# Fitting a minibinder to a Veillonella DUF4911 protein

How can a binder cover a surface where oily and charged groups sit side by side? This site on a DUF4911 domain-containing protein from Veillonella mixes tyrosines, isoleucines, leucines and a proline with glutamates, an arginine and loop backbone. A 90-residue minibinder meets it mainly with its second and third helices.

Target sequence: MQEQEIVYDPEYVYFQIERTYTNYVNRILEGYEYVGVMTTVNAEGLCMVRTTESTRELVKEILQSLPISVTLLE

Starting binder: GNSEEDEDNPDFQEVVRLFRRHVKKHAAALKDFAEHGISRKDLRKAALKDLKIFKRHMRERLLAKGFAKKSTRRAIKRVGKKYLAAFNAN

In silico complex, binder last:
């Protein structure tokens, strides 16, 4: 059995949430002008959002403001 | 520049419109979290955190476009009042 590790692209913020919240988090992110649609990486709630150097910390702050558990990945 | 002239500027109005749209979308999205067992207290805390982020982002956007601090502060205050009103109505 082979486990795949995610190669983190520094242009993306990766995060883990409960899979039942992905559509709701996407709707929150759609409300910000330069944050596009988040992409689900797998069926288990691993997600990513493309950022720039100027938006990376803002996106992390938005995700941490949500009323659910969000685990930022490096 | 005259802060009233800023508020008539199409670029200023477009930024304000984008943030007003976010207010509507966010209130709806937070309501959906309530359907997943998130308490009213936790939803309120999240709304206040989001509002703080919103105000800072809106300020940065307007100032970066060269608009006056006075007109920027006035627009942010107005949008913030609408945000809280929309959240409390849910």
């Amino acid at each position: 059995m082979q486990e795949q590790e995610i190669v983190y692209d520094p242009e993306y913020v990766y995060f883990q949430i409960e899979r039942t919240y992905t559509n709701y988090v996407n709707r929150i992110l759609e409300g910000y002008e330069y944050v596009g649609v988040m992409t689900t990486v797998n069926a288990e709630g691993l997600c990513m959002v493309r950022t720039t150097e100027s938006t990376r910390e803002l996106v992390k702050e938005i995700l941490q403001s949500l009323p659910i558990s969000v685990t930022l990945l490096e | 520049g005259n802060s009233e002239e800023d508020e008539d500027n199409p670029d200023f109005q477009e930024v304000v419109r984008l943030f007003r749209r976010h207010v509507k979308k966010h209130a709806a999205a937070l309501k959906d979290f309530a359907e997943h067992g998130i308490s009213r207290k936790d939803l309120r805390k999240a709304a206040l955190k989001d509002l703080k982020i919103f105000k800072r982002h809106m300020r940065e956007r307007l100032l970066a476009k060269g608009f006056a601090k006075k007109s920027t502060r006035r627009a942010i205050k107005r949008v913030g009042k609408k945000y809280l009103a929309a959240f409390n109505a849910n």

All structures and binding effects here come from a prediction model, so they are plausible estimates, not measurements. Each mutant is made from the running best, initially the starting binder, and compared with it.

## D50L

Q: Binder Asp50, in helix 3, hydrogen-bonds to target Tyr32. What does leucine do here?

A: Computed binding goes up sharply, and D50L is carried forward. Leu50 packs against target Ile62 and Ser65 and has a backbone hydrogen bond to Tyr32. This partly oily spot probably suits a hydrocarbon better than a charge, which is costly to bury.

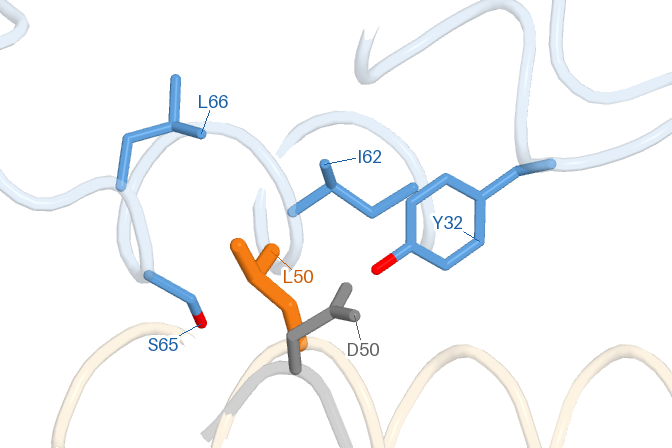
D50L beside target Tyr32, Ile62 and Ser65, with the old side chain gray, the new one orange and target residues blue. In every panel, a dashed line is a polar contact in that particular model; the text counts only contacts that most of the models share.

## H26W

Q: In helix 2, binder His26 touches target Ile28 and hydrogen-bonds to Tyr32. How does tryptophan compare?

A: Computed binding holds about level, so histidine stays. Trp26 touches both target residues, reaches Ile62 and bonds to the Ile28 backbone. Binder Leu50, Ile53 and Phe54 lose contacts with target Tyr32, which may cancel the gains.

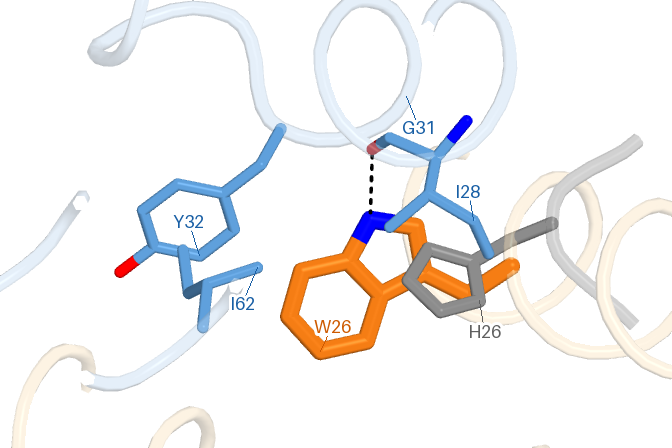
H26W with target Ile28, Tyr32 and Ile62.

## L18F+H22G

Q: Also in helix 2, binder Leu18 grazes target Glu33, and binder His22 rests on target Gly31. What if they become phenylalanine and glycine?

A: Computed binding goes up by a wide margin, making this the running best. Phe18 lies against target Tyr32 and Glu33, while Gly22 hardly reaches the target. Binder Lys25 gains a salt bridge to target Glu30. Removing bulk at 22 may let the helix settle, but neither mutation is tested alone.

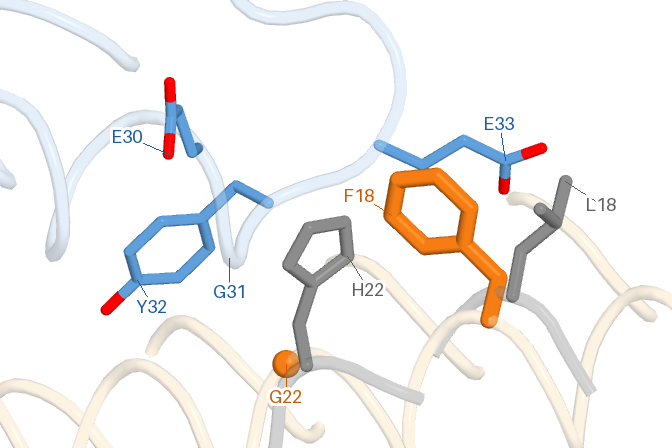
L18F+H22G with target Glu30, Gly31, Tyr32 and Glu33.

## K49T+I53Y

Q: On helix 3, binder Lys49 contacts target Ser65, and binder Ile53 meets target Tyr32, Glu61 and Ile62. How do threonine and tyrosine fare?

A: Computed binding goes down steeply, and both are dropped. The new residues keep those partners and Tyr53 adds target Leu58, but helix 2 loses some contacts. The large ring may shift the binder, though threonine could contribute.

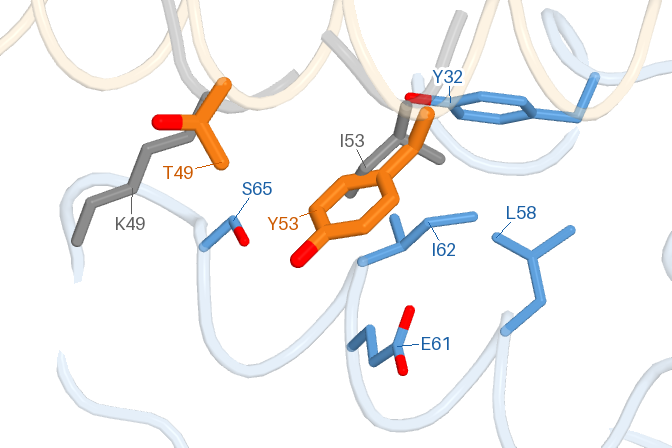
K49T+I53Y with target Tyr32, Leu58, Glu61, Ile62 and Ser65.

## K25D+K49S

Q: Binder Lys25, in helix 2, touches target Arg27 and pairs with Glu30, while binder Lys49 leans on target Ser65. What follows from aspartate and serine?

A: The pair sends computed binding down and is not kept. Ser49 hydrogen-bonds to target Ser65, but Asp25 puts negative charge near target Glu30. Trading a salt bridge for repulsion is a likely cause, although the effects are not separated.

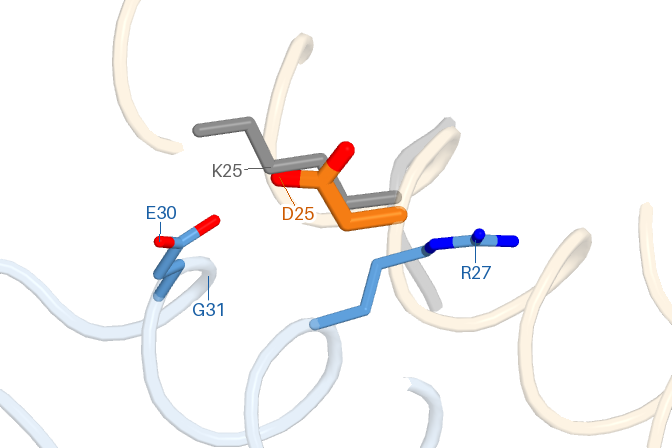
K25D with target Arg27, Glu30 and Gly31.

## A29I

Q: Binder Ala29, in helix 2, sits against target Tyr24, Arg27 and Ile28. What happens with isoleucine?

A: Computed binding goes down, so alanine remains. Ile29 finds no new partner, and binder Lys25, His36 and Ile38 each lose a contact, though His36 also gains packing. The branched side chain probably crowds a close approach.

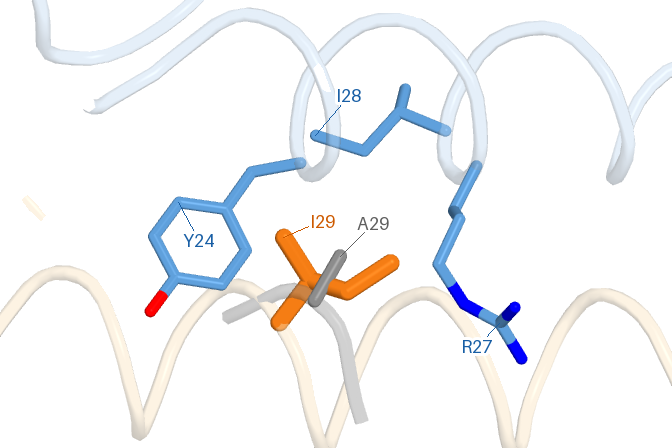
A29I with target Tyr24, Arg27 and Ile28.

## H57N

Q: Binder His57, in helix 3, touches target Tyr32, Glu33 and Leu58 and hydrogen-bonds to the Glu33 backbone. How does asparagine fare?

A: Computed binding scarcely moves, and the running best stands. Asn57 loses the packing but keeps the hydrogen bond, suggesting that the ring is dispensable.

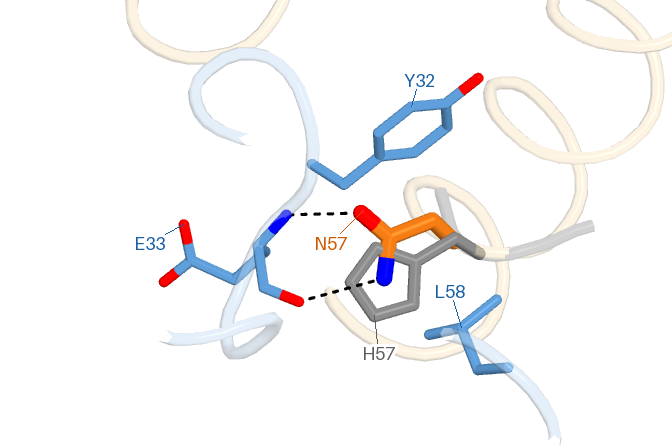
H57N with target Tyr32, Glu33 and Leu58.

## H57R

Q: What if binder His57, with those same contacts, becomes arginine?

A: Again computed binding is about unchanged, and histidine stays. Arg57 bonds to the target's Glu33 backbone and touches Leu58. The position appears to accept hydrogen-bond donors of quite different lengths.

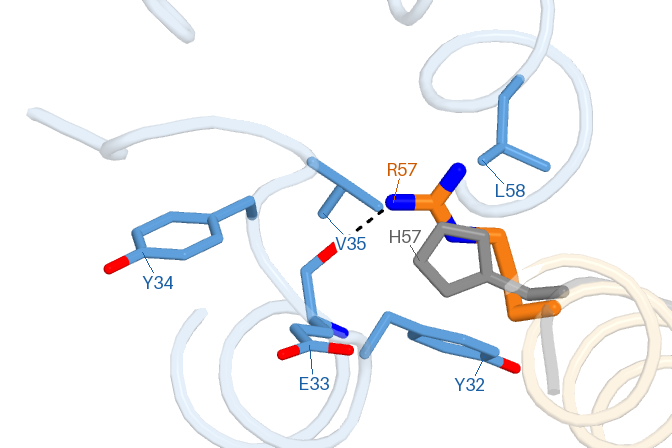
H57R with target Glu33, Tyr34, Val35 and Leu58.

## D42N+H57N

Q: Binder Asp42, in helix 3, skims target Pro67, while binder His57 bonds to target Glu33. What if both become asparagine?

A: There is no clear shift in computed binding, and neither is adopted. Asn42 remains peripheral, and Asn57 retains the backbone bond. The charge at 42 seems to matter little.

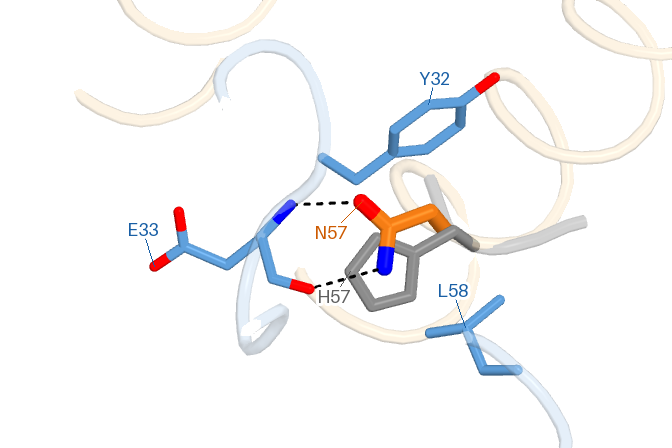
H57N in the double mutant, with target Tyr32, Glu33 and Leu58.

## N9D

Q: Binder Asn9 lies in a loop with no lasting target contact. What does aspartate do?

A: Computed binding stays roughly flat, and Asn9 is retained. Aspartate makes no lasting contact either, which probably explains the indifference.

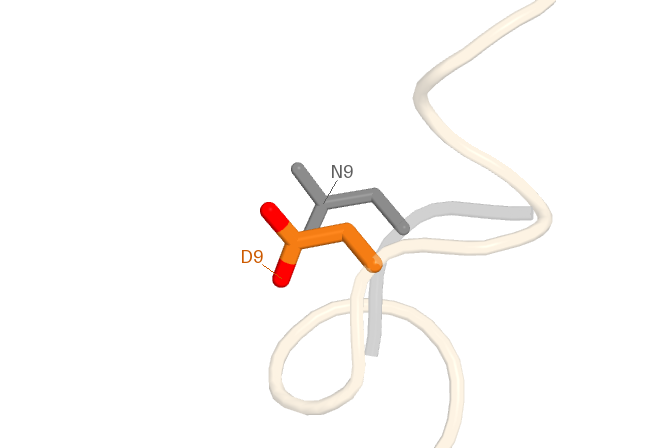
N9D, with no target residue near enough to draw.

## A28L+A46I

Q: Binder Ala28, in helix 2, brushes target Arg27, and binder Ala46, in helix 3, rests on target Pro67. How do leucine and isoleucine compare?

A: They take computed binding far down, so both alanines stay. Leu28 has no stable target partner, Ile46 still meets target Pro67, and binder Lys25 loses its salt bridge. Added bulk at either position may disturb how the helices sit.

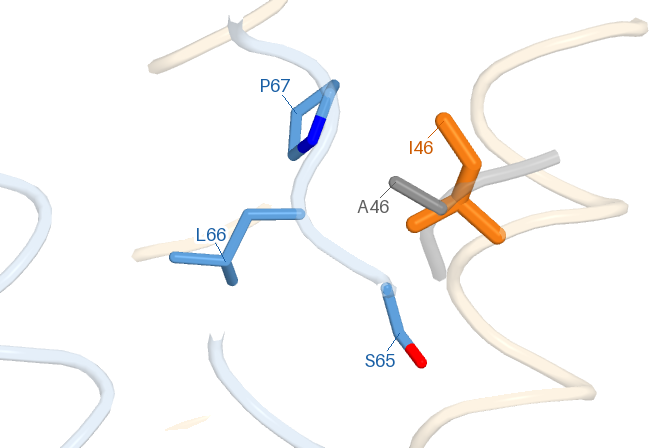
A46I with target Ser65, Leu66 and Pro67.

## F54L+R61F

Q: In helix 3, binder Phe54 touches target Tyr32, while binder Arg61 contacts target Tyr34 and forms a salt bridge with Glu33. What about leucine and phenylalanine, respectively?

A: Computed binding goes down, and the mutant is set aside. Leu54 still touches target Tyr32, but Phe61 keeps only target Tyr34. The missing salt bridge is a plausible cause, though the smaller residue at 54 may also matter.

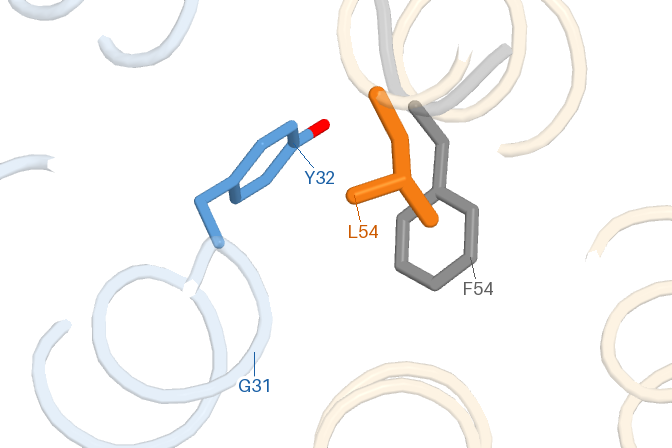
F54L with target Gly31 and Tyr32.

## F18A+F33L

Q: Binder Phe18 covers target Tyr32 and Glu33. Further along helix 2, binder Phe33 meets target Tyr21, Tyr24, Pro67 and Ile68. What if they become alanine and leucine?

A: Computed binding is much the same, and the phenylalanines remain. Ala18 loses target Tyr32 and Leu33 loses target Ile68, so the contacts do not explain the tolerance. It hints that H22G mattered in the earlier pair.

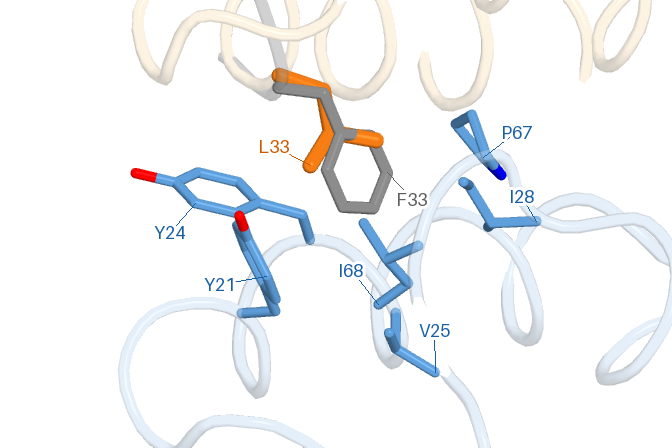
F33L with target Tyr21, Tyr24, Pro67 and Ile68.

## I53F

Q: Binder Ile53 lies among target Tyr32, Glu61 and Ile62. What does phenylalanine do?

A: Computed binding goes down heavily, and isoleucine stays. The predicted pose is too uncertain for contacts to be read. Together with the tyrosine mutant, this suggests that aromatic rings fit poorly here.

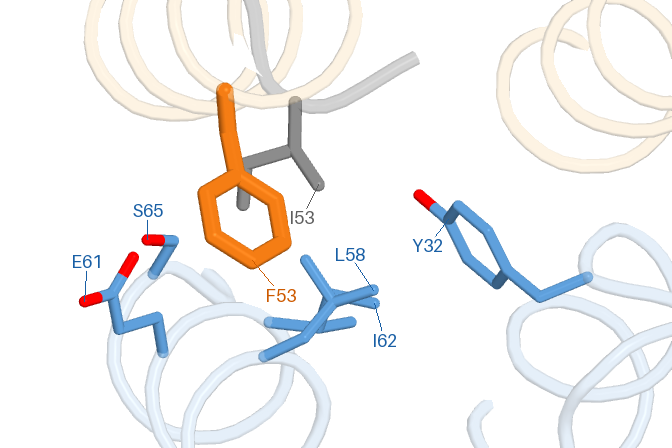
I53F with target Tyr32, Leu58, Glu61 and Ile62.

## F19N+K49R

Q: Binder Phe19, in helix 2, contacts target Glu33, and binder Lys49 contacts target Ser65. How do asparagine and arginine fare?

A: Computed binding goes up, and this mutant becomes the running best. Arg49 hydrogen-bonds to the backbone of target Ser65 and Leu66, while Asn19 only grazes target Gly31 and Glu33. Arginine's multiple donors plausibly suit backbone carbonyls at a helix end, but F19N may share the credit.

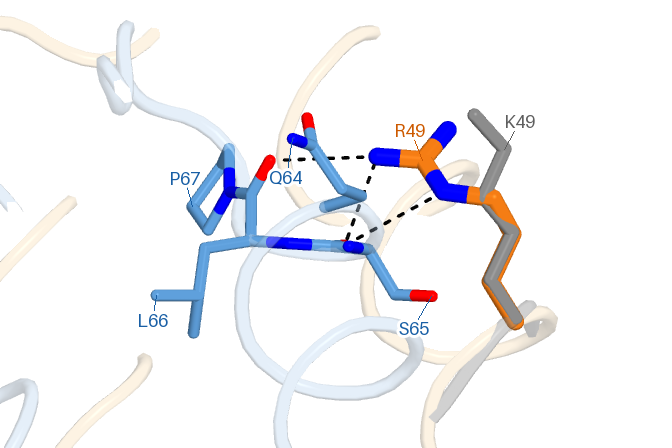
K49R with target Gln64, Ser65, Leu66 and Pro67.

## G22T+H26F

Q: Binder Gly22 lightly touches target Gly31, while binder His26 contacts target Ile28 and Tyr32 and bonds to the Ile28 backbone. What follows from threonine and phenylalanine?

A: Computed binding goes down a long way, and neither is kept. Thr22 meets target Tyr32, and Phe26 touches target Ile28 and Ile62 without the hydrogen bond. Binder Lys25 loses its salt bridge, although binder Arg21 gains one with target Glu33. Crowding at 22, lost polarity at 26, or both could be responsible.

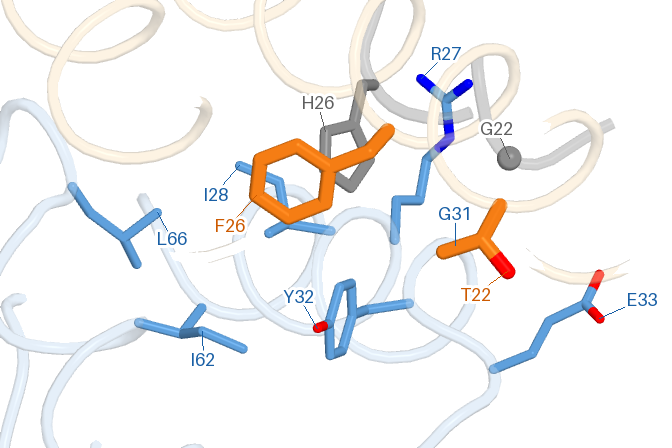
G22T+H26F with target Ile28, Gly31, Tyr32 and Ile62.

## What the predictions favor

The highest-ranked variant is L18F+F19N+H22G+K49R+D50L, with a confidently modelled interface and computed binding far above the start.

Final binder: GNSEEDEDNPDFQEVVRFNRRGVKKHAAALKDFAEHGISRKDLRKAALRLLKIFKRHMRERLLAKGFAKKSTRRAIKRVGKKYLAAFNAN

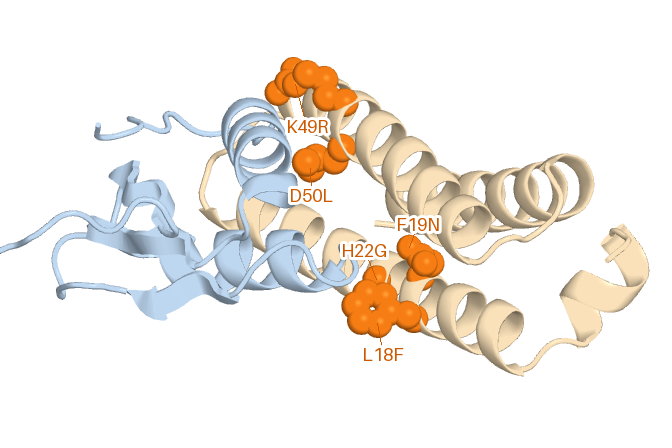
The final complex, with the target pale blue, the binder pale orange and side chains that differ from the start as orange spheres.

At the center, the predictions favor aliphatic side chains: binder Leu50 against target Ile28 and Ser65, and binder Ile53 against target Tyr32 and Ile62. Leucine at 50 is the only gain isolated by a single mutation. Binder Phe33 covers target Tyr21, Tyr24 and Pro67, where leucine also seems acceptable.

Around that center, they favor matched polar groups: binder Lys25 and Arg61 opposite target Glu30 and Glu33, and donors to the target backbone at binder positions 26, 49 and 57. Much of this evidence comes from paired mutations and is less certain.

They also favor keeping binder position 29 small, and possibly 22, 28 and 46. The changes to avoid, as modelled, are aspartate at 50, an aromatic ring at 53, loss of the positive charges facing those glutamates, and extra bulk where the binder's helices approach the target closely.